Designing a minibinder for a Stentor ubiquitin-like protein

Our target was a ubiquitin-like domain-containing protein from Stentor coeruleus.

Target sequence: MEIRIQPSEYFMSDPFTISVPYTETLENTFYTITLTLNNYQVKEMNLFYKGRKLGPMNAKLNTFGLSDGETVELRKASSSCCVLI

Starting binder: DLSGLVRVEVPAKDGRLLMNIYVDGQTVIIIFNDDKELMKFTEEFFKEISKREGVNIIVEEKGEGELEITVDAPLKTIYEFLQEFIKEVQNQ

Modelled complex:
């Protein structure tokens, strides 16, 4: 399955395509993205499909309704470690 | 058969394709674009990583222009090694 990645401006990258199996996990899909965006880590990344944040990390891509040639948006992940309690 | 595997294209800075990387669990398959010097660099790189990290890595030439690299480590670690490798290749 080929998926088009549209990165936000934070990643300083043109759109690109990744190839992954339909049954690939979201987590491993992020690792695949880091091979193209090799200055960034998985913890900095969220994927959105049709405005919906994809998750959880152990979910398989085929559960999100993704198909070959679809476009997903790569957005900067927000830090939650600094939330005042 | 490489169909359905994770596949990543690795271009040079000028956009020329250097290699394709496929990932199948703990097995990494690299197909080089007619570049025997890059293939040799790749073998030495993974031998060096194996010594540095204390991870058992087996590099096997499976034909002309193809390496099969078996890494005895969690998948996260394999991707970290690949990320470092790609950075090094693209800085040549």
């Amino acid at each position: 399955m080929e998926i088009r990645i549209q990165p936000s401006e934070y990643f300083m990258s043109d759109p690109f395509t990744i190839s992954v199996p339909y049954t690939e996990t979201l987590e491993n899909t992020f690792y695949t993205i880091t091979l193209t965006l090799n200055n960034y880590q998985v913890k900095e990344m969220n994927l959105f499909y049709k405005g919906r944040k994809l998750g959880p990390m152990n979910a398989k891509l085929n559960t999100f309704g993704l198909s070959d040639g679809e476009t997903v948006e790569l957005r900067k992940a927000s830090s939650s470690c600094c939330v005042l309690i | 058969d490489l169909s359905g595997l994770v596949r990543v294209e690795v271009p040079a800075k000028d956009g020329r394709l250097l290699m394709n990387i496929y990932v199948d669990g703990q097995t990494v398959i690299i197909i080089f674009n007619d570049d025997k010097e890059l293939m040799k660099f790749t073998e030495e790189f993974f031998k060096e990583i194996s010594k540095r990290e204390g991870v058992n890595i087996i590099v096997e030439e499976k034909g002309e222009g193809e390496l099969e690299i078996t890494v005895d480590a969690p998948l996260k670690t394999i991707y970290e090694f690949l990320q470092e490798f790609i950075k090094e290749v693209q800085n040549q």

Every structure and binding outcome here is a prediction from a modeled interface, and nothing was measured.

We began with L5Y+R7L. The binder's loop residue L5 grazed target S19 and P21, while R7, on its first strand, formed a salt bridge with target E2 and a backbone hydrogen bond with S19. Following these replacements, the binder was predicted to bind less tightly, so the start remained the current lead. Y5 still only grazed the target, and L7 kept the backbone bond but lost the salt bridge. That loss may have contributed, though the replacements were not separated.

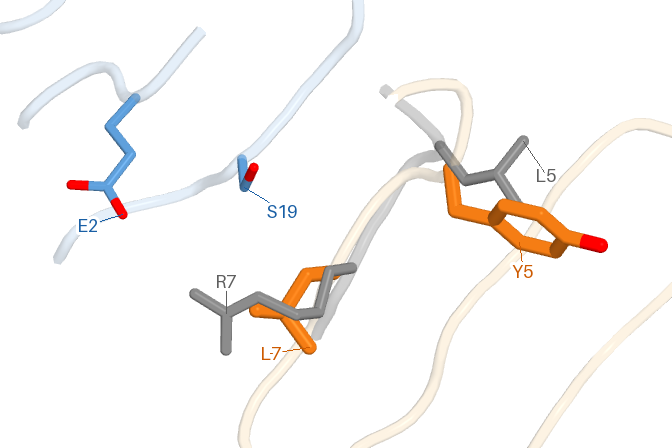
L5Y+R7L near target E2 and S19, with old side chains gray, new ones orange and target residues blue. Here and below, any dashes link polar atoms that lie close in one sampled model; the text counts only contacts that most of the models share.

Next came Y79R+Q90E, on the binder's second helix. Y79 lay against Y31 and L35 of the target's helix, and Q90 hydrogen-bonded to target N38. This was likely a large setback. The model could not place the binder reliably, leaving no contacts to explain the result.

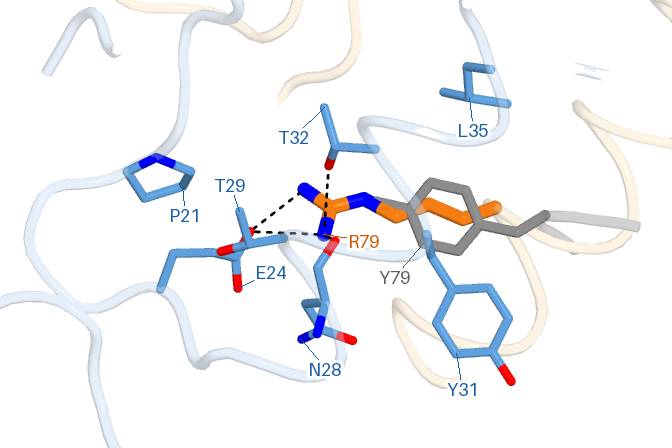
Y79R with target Y31, T32 and L35.

V6S changed a first-strand valine that rested on target T32. According to the structural model, it increased binding, and it became the current lead. S6 hydrogen-bonded to target E24, and binder Q83 gained contact with target T34, including a bond to its backbone. A small hydroxyl group probably suited the nearby carboxylate better than a hydrocarbon did.

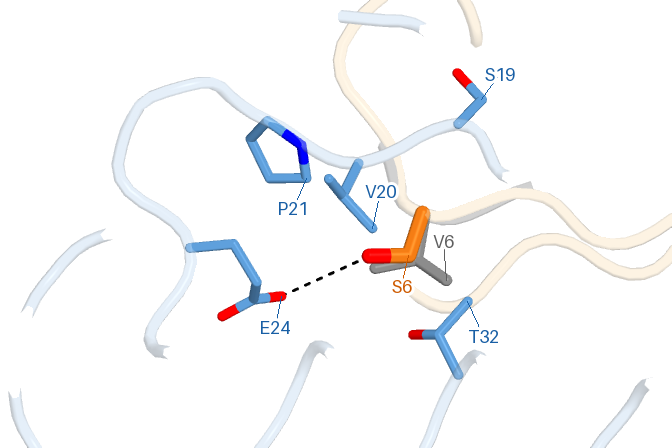
V6S with target P21, E24 and T32.

Let's talk about L5M+Q83R. L5 brushed target S19 and P21, while Q83, on the second helix, touched T34 and hydrogen-bonded to the backbone of T34 and Y40. The pair helped predicted binding and was carried forward. M5 remained peripheral. R83 still touched T34 but bonded to the backbone of N38 and Y40, and binder Y79 gained a hydrogen bond to target T32. Arginine's long reach may suit those backbone carbonyls, although M5 could share the credit.

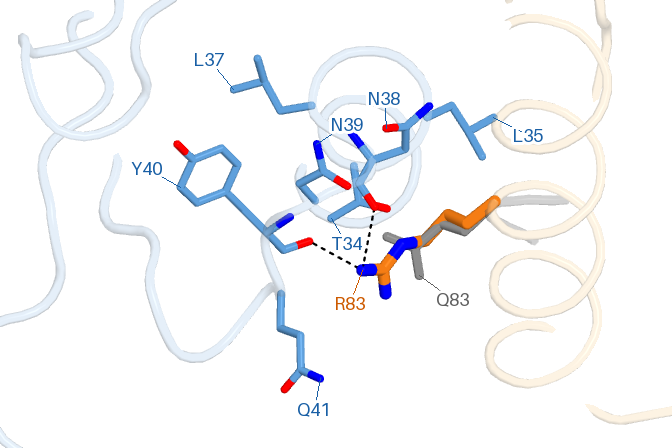
Q83R with target T34, N38 and Y40.

In G4F+S6Y, the binder's loop glycine had skimmed target P21, and S6 had bonded to E24. With these replacements, the binder was expected to bind far less tightly. No dependable arrangement emerged. Aromatic rings may have crowded a place that had held very small residues.

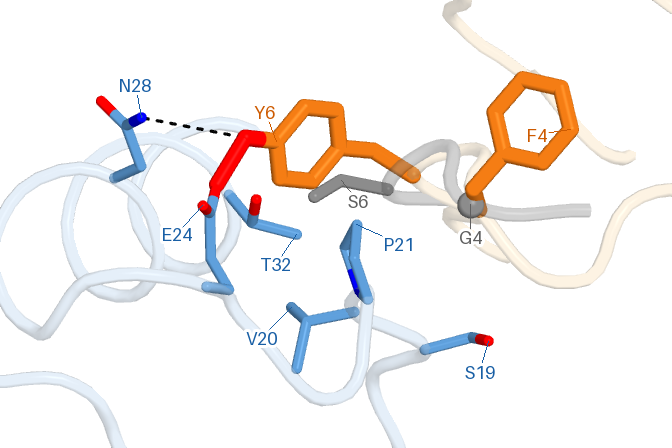
G4F+S6Y with target P21 and E24.

Y79N+R83K replaced the tyrosine contacting target Y31, T32 and L35 and the arginine contacting T34, N38 and Y40. It was likely a wash, and the current lead stayed. N79 touched Y31 and hydrogen-bonded to its backbone and to T34. K83 lay against T34 and N38 and kept the Y40 backbone bond. New polar contacts perhaps offset the lost packing, with lysine standing in for arginine.

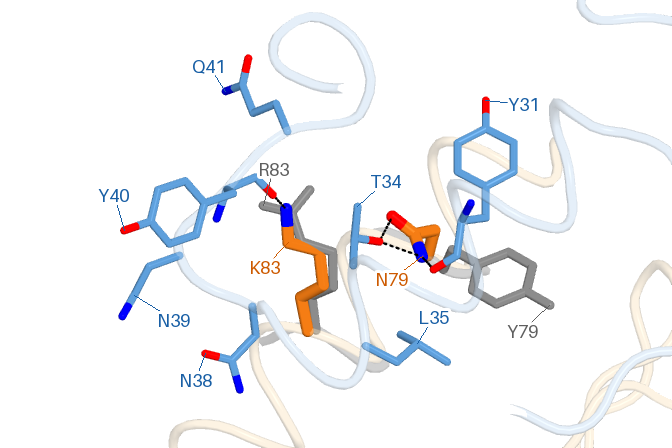
Y79N+R83K with target Y31, T34, N38 and Y40.

Then came G4L+R83Y. G4 sat at the edge of target P21, and R83 reached past T34 to the backbone of N38 and Y40. According to the model, binding decreased sharply. L4 stayed marginal, while Y83 touched T34 and N38 and kept the N38 bond but not the Y40 one. Binder V8 lost target T32, and binder K87 lost its bond to the N38 backbone, suggesting that the added bulk shifted the interface.

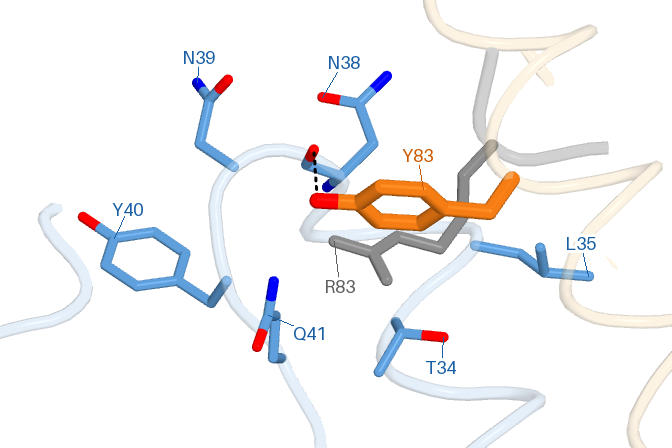
R83Y with target T34, N38 and Y40.

Consider S6P+Q26N. S6 had bonded to target E24, while the binder's loop residue Q26 had no lasting contact. The pair badly hurt predicted binding. P6 rested on target P21, and N26 made no stable contact. Binder K87 gained a bond to target N39, but V8 and Y79 both lost target T32. Proline lacks serine's hydroxyl and constrains a strand, making it the likelier cause.

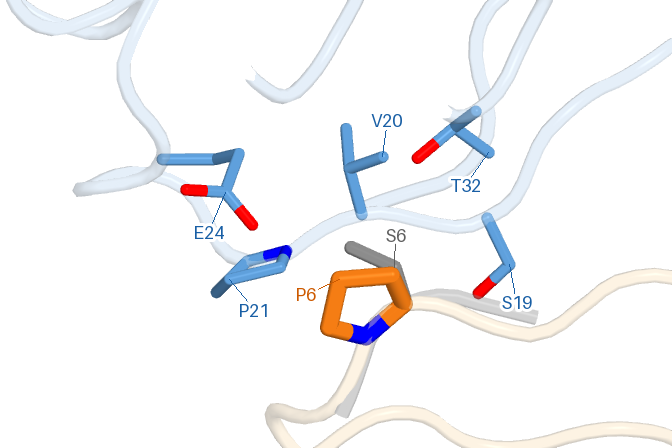
S6P with target P21, E24 and T32.

I86N changed a second-helix isoleucine that leaned on target L35. Following this replacement, the binder was predicted to bind less tightly. N86 hydrogen-bonded to the L35 backbone, while binder Q90 lost its bond to target N38. A polar bond apparently did not repay the lost hydrophobic contact.

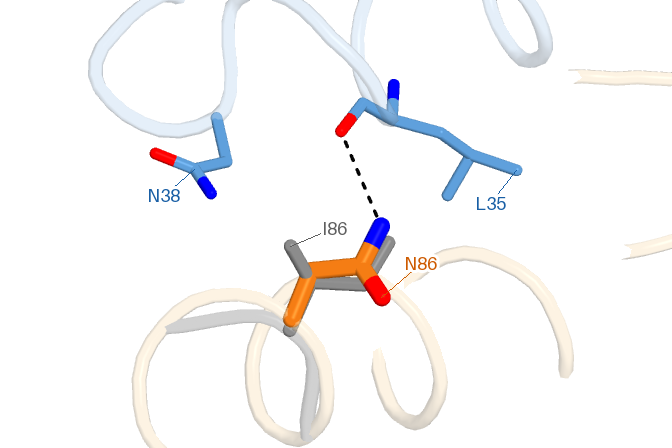
I86N with target L35 and N38.

With G4M+Y79Q, we returned to the glycine beside target P21 and the tyrosine spanning Y31, T32 and L35. This was likely a major setback. M4 hardly met the target, and Q79 retained only Y31, although binder R83 gained contact with L35. Unlike N79, glutamine found no compensating hydrogen bonds, but bulk at position 4 may also have mattered.

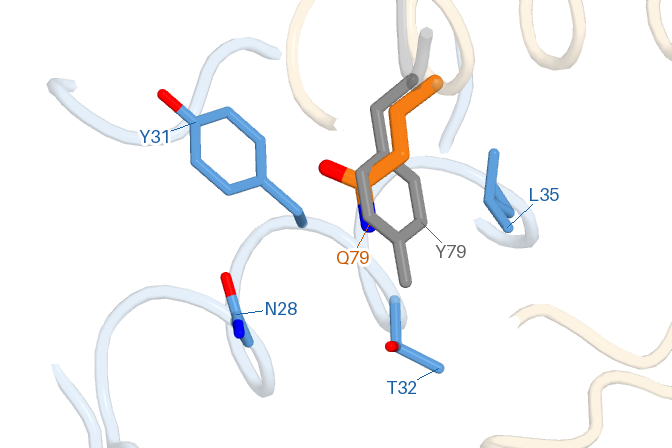
Y79Q with target Y31, T32 and L35.

K76R+R83F stayed on the second helix, where K76 lay against target Y31 and R83 contacted T34, N38 and Y40. The model indicated a large decrease in binding. R76 kept Y31, hydrogen-bonded to it and formed a salt bridge with target E27. F83 touched T34 and N38, but its ring could not hydrogen-bond to the backbone. Binder V8 and Y79 lost T32, and K87 lost its N38 backbone bond. These losses seemingly outweighed the gains at position 76.

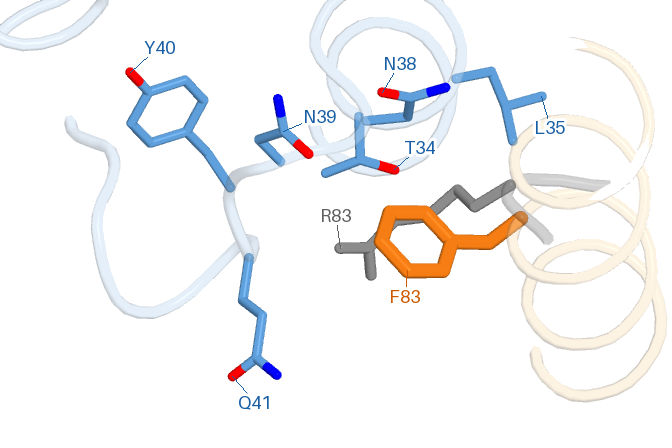
R83F with target T34, N38 and Y40.

Now take Y79T+I86V. Both original residues touched target L35, and Y79 also met Y31 and T32. The pair hurt predicted binding. T79 kept only Y31, and V86 just brushed L35 and N38, though binder L75 gained contact with Y31. The shorter side chains probably left L35 poorly covered.

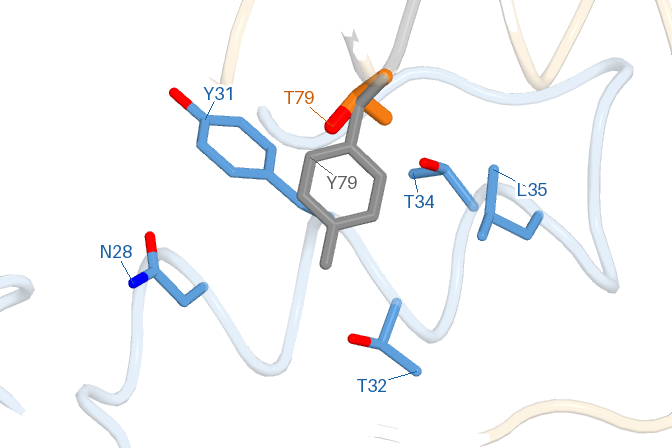
Y79T with target Y31, T32 and L35.

Y79H+L82I altered that same tyrosine and a second-helix leucine that also rested on target L35. After these replacements, the binder was expected to bind much less tightly. H79 kept Y31 and L35, I82 kept L35, and binder R83 gained it. However, the hydrogen bond to target T32 disappeared, as did binder V8's contact there. Such modest changes did not fully explain so large a drop.

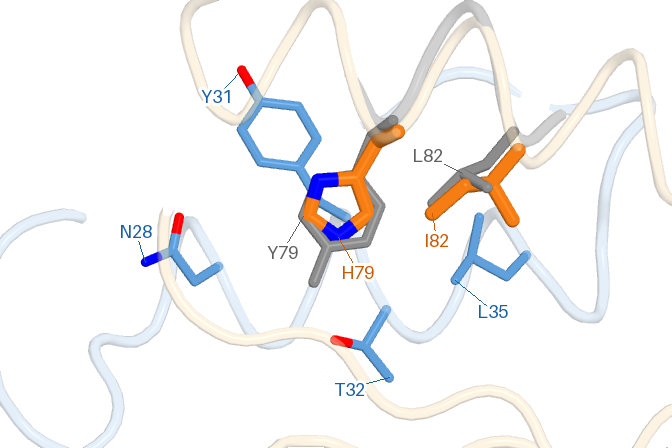
Y79H+L82I with target Y31, T32 and L35.

S6P+V8I changed the first strand, where S6 bonded to target E24 and V8 nestled against T32 and L35. It was likely a severe setback. The binder's placement was too uncertain to read contacts. Proline, shared with S6P+Q26N, was again a suspect, leaving the effect of I8 unknown.

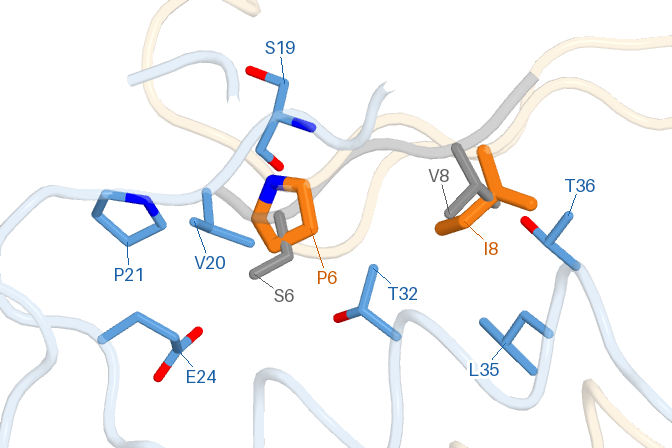
S6P+V8I with target E24, T32 and L35.

In R7H+L75T, the arginine had held the salt bridge to target E2 and both touched and backbone-bonded to S19, while L75, on the second helix, had grazed N28. According to the model, binding was essentially unaffected, so the current lead stood. H7 kept the S19 contacts without the salt bridge, T75 met target Y31, and binder V8 lost T32. The salt bridge thus seemed dispensable here, perhaps because T75 compensated.

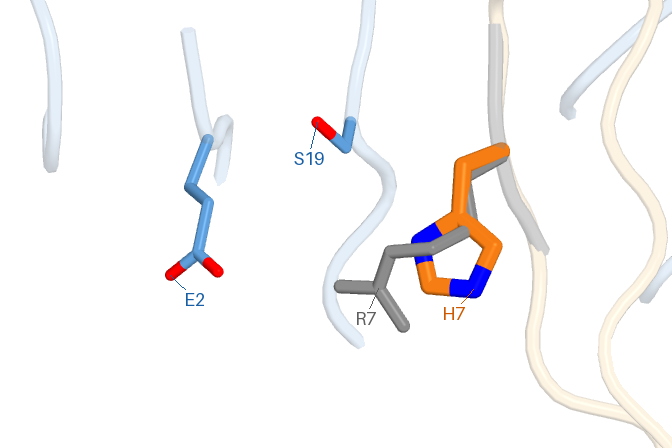
R7H with target E2 and S19.

Let's turn to I86T, at the isoleucine resting on target L35. It greatly hurt predicted binding. T86 gave up L35 and hydrogen-bonded to target N38. Binder V8 lost T32, R83 lost T34, and K87 lost its N38 backbone bond. As with asparagine, a polar side chain seemed a poor partner for the target's leucine.

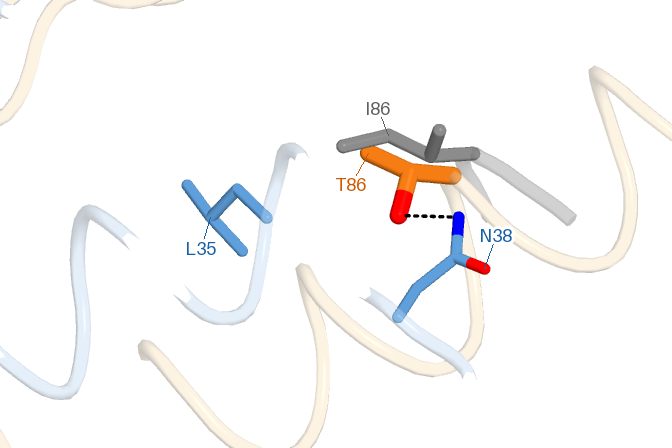
I86T with target L35 and N38.

Y79W+R83I replaced the tyrosine over target Y31, T32 and L35 and the arginine reaching T34, N38 and Y40. Following this pair, the binder was predicted to bind far less tightly. W79 covered the same residues without the T32 hydrogen bond, I83 touched only N38, and binder K76 lost Y31. Hydrophobic contact apparently could not replace the polar interactions, though either replacement might have dominated.

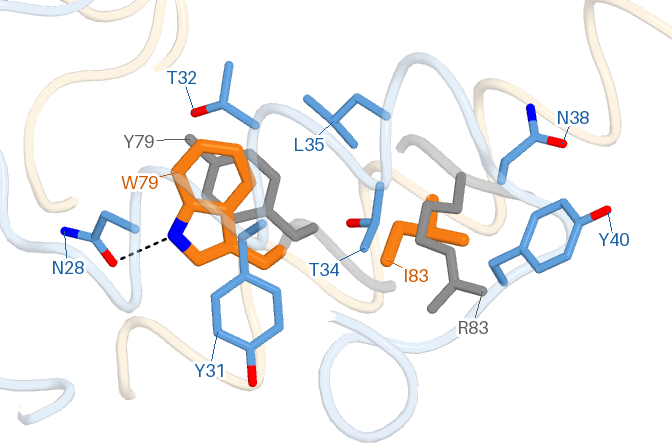
Y79W+R83I with target Y31, T32, L35 and N38.

D1S+G4D changed the binder's opening loop, where D1 had no persistent contact and G4 skimmed target P21. It was likely an improvement, and it became the current lead. S1 made no lasting contact either, and D4 still only skimmed P21, so the contacts did not explain the gain. Moving the negative charge may have altered the loop's preferred shape.

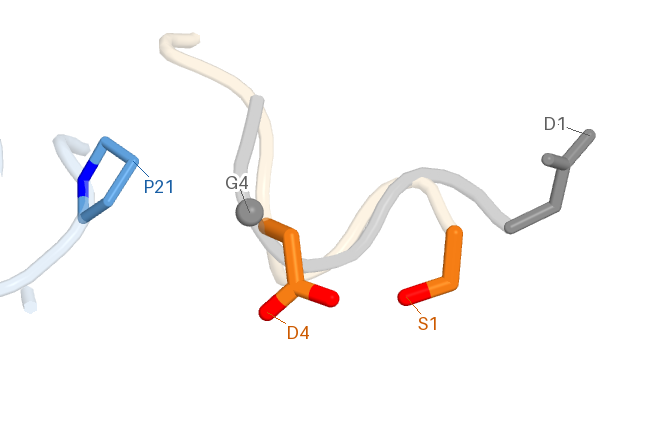
D1S+G4D with target P21.

That design was the best overall, carrying D1S, G4D, L5M, V6S and Q83R. Its modeled interface was confident, and its predicted binding was far better than the start's.

Final binder: SLSDMSRVEVPAKDGRLLMNIYVDGQTVIIIFNDDKELMKFTEEFFKEISKREGVNIIVEEKGEGELEITVDAPLKTIYEFLREFIKEVQNQ

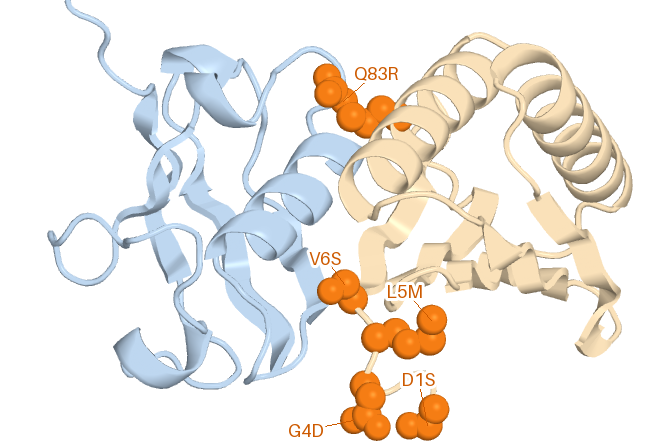
The final complex, with the target pale blue, the binder pale orange and side chains differing from the start as orange spheres.

So what did this target want? The predictions favored hydrophobic cover for target L35, supplied by binder V8, Y79, L82 and I86. Position 86 gave the clearest lesson, since either polar replacement alone weakened predicted binding. Tyrosine at 79 joined K76 against target Y31 and bonded to T32. Only asparagine, alongside K83, matched it.

Around that patch, the predictions favored polar partners: serine at 6 for target E24, a backbone bond from position 7 to S19, and K87 and Q90 for N38. R7's salt bridge to E2 remained but appeared negotiable. Position 83 seemed to prefer a long, flexible, positively charged side chain, although the final model retained only R83's contact with T34, so its backbone bonds may not be essential.

The predictions argued against polar residues at 86, proline or tyrosine at 6, aromatic residues or isoleucine at 83, and large hydrophobic residues at 4. Apart from position 86, those warnings came from paired replacements and remain inferences.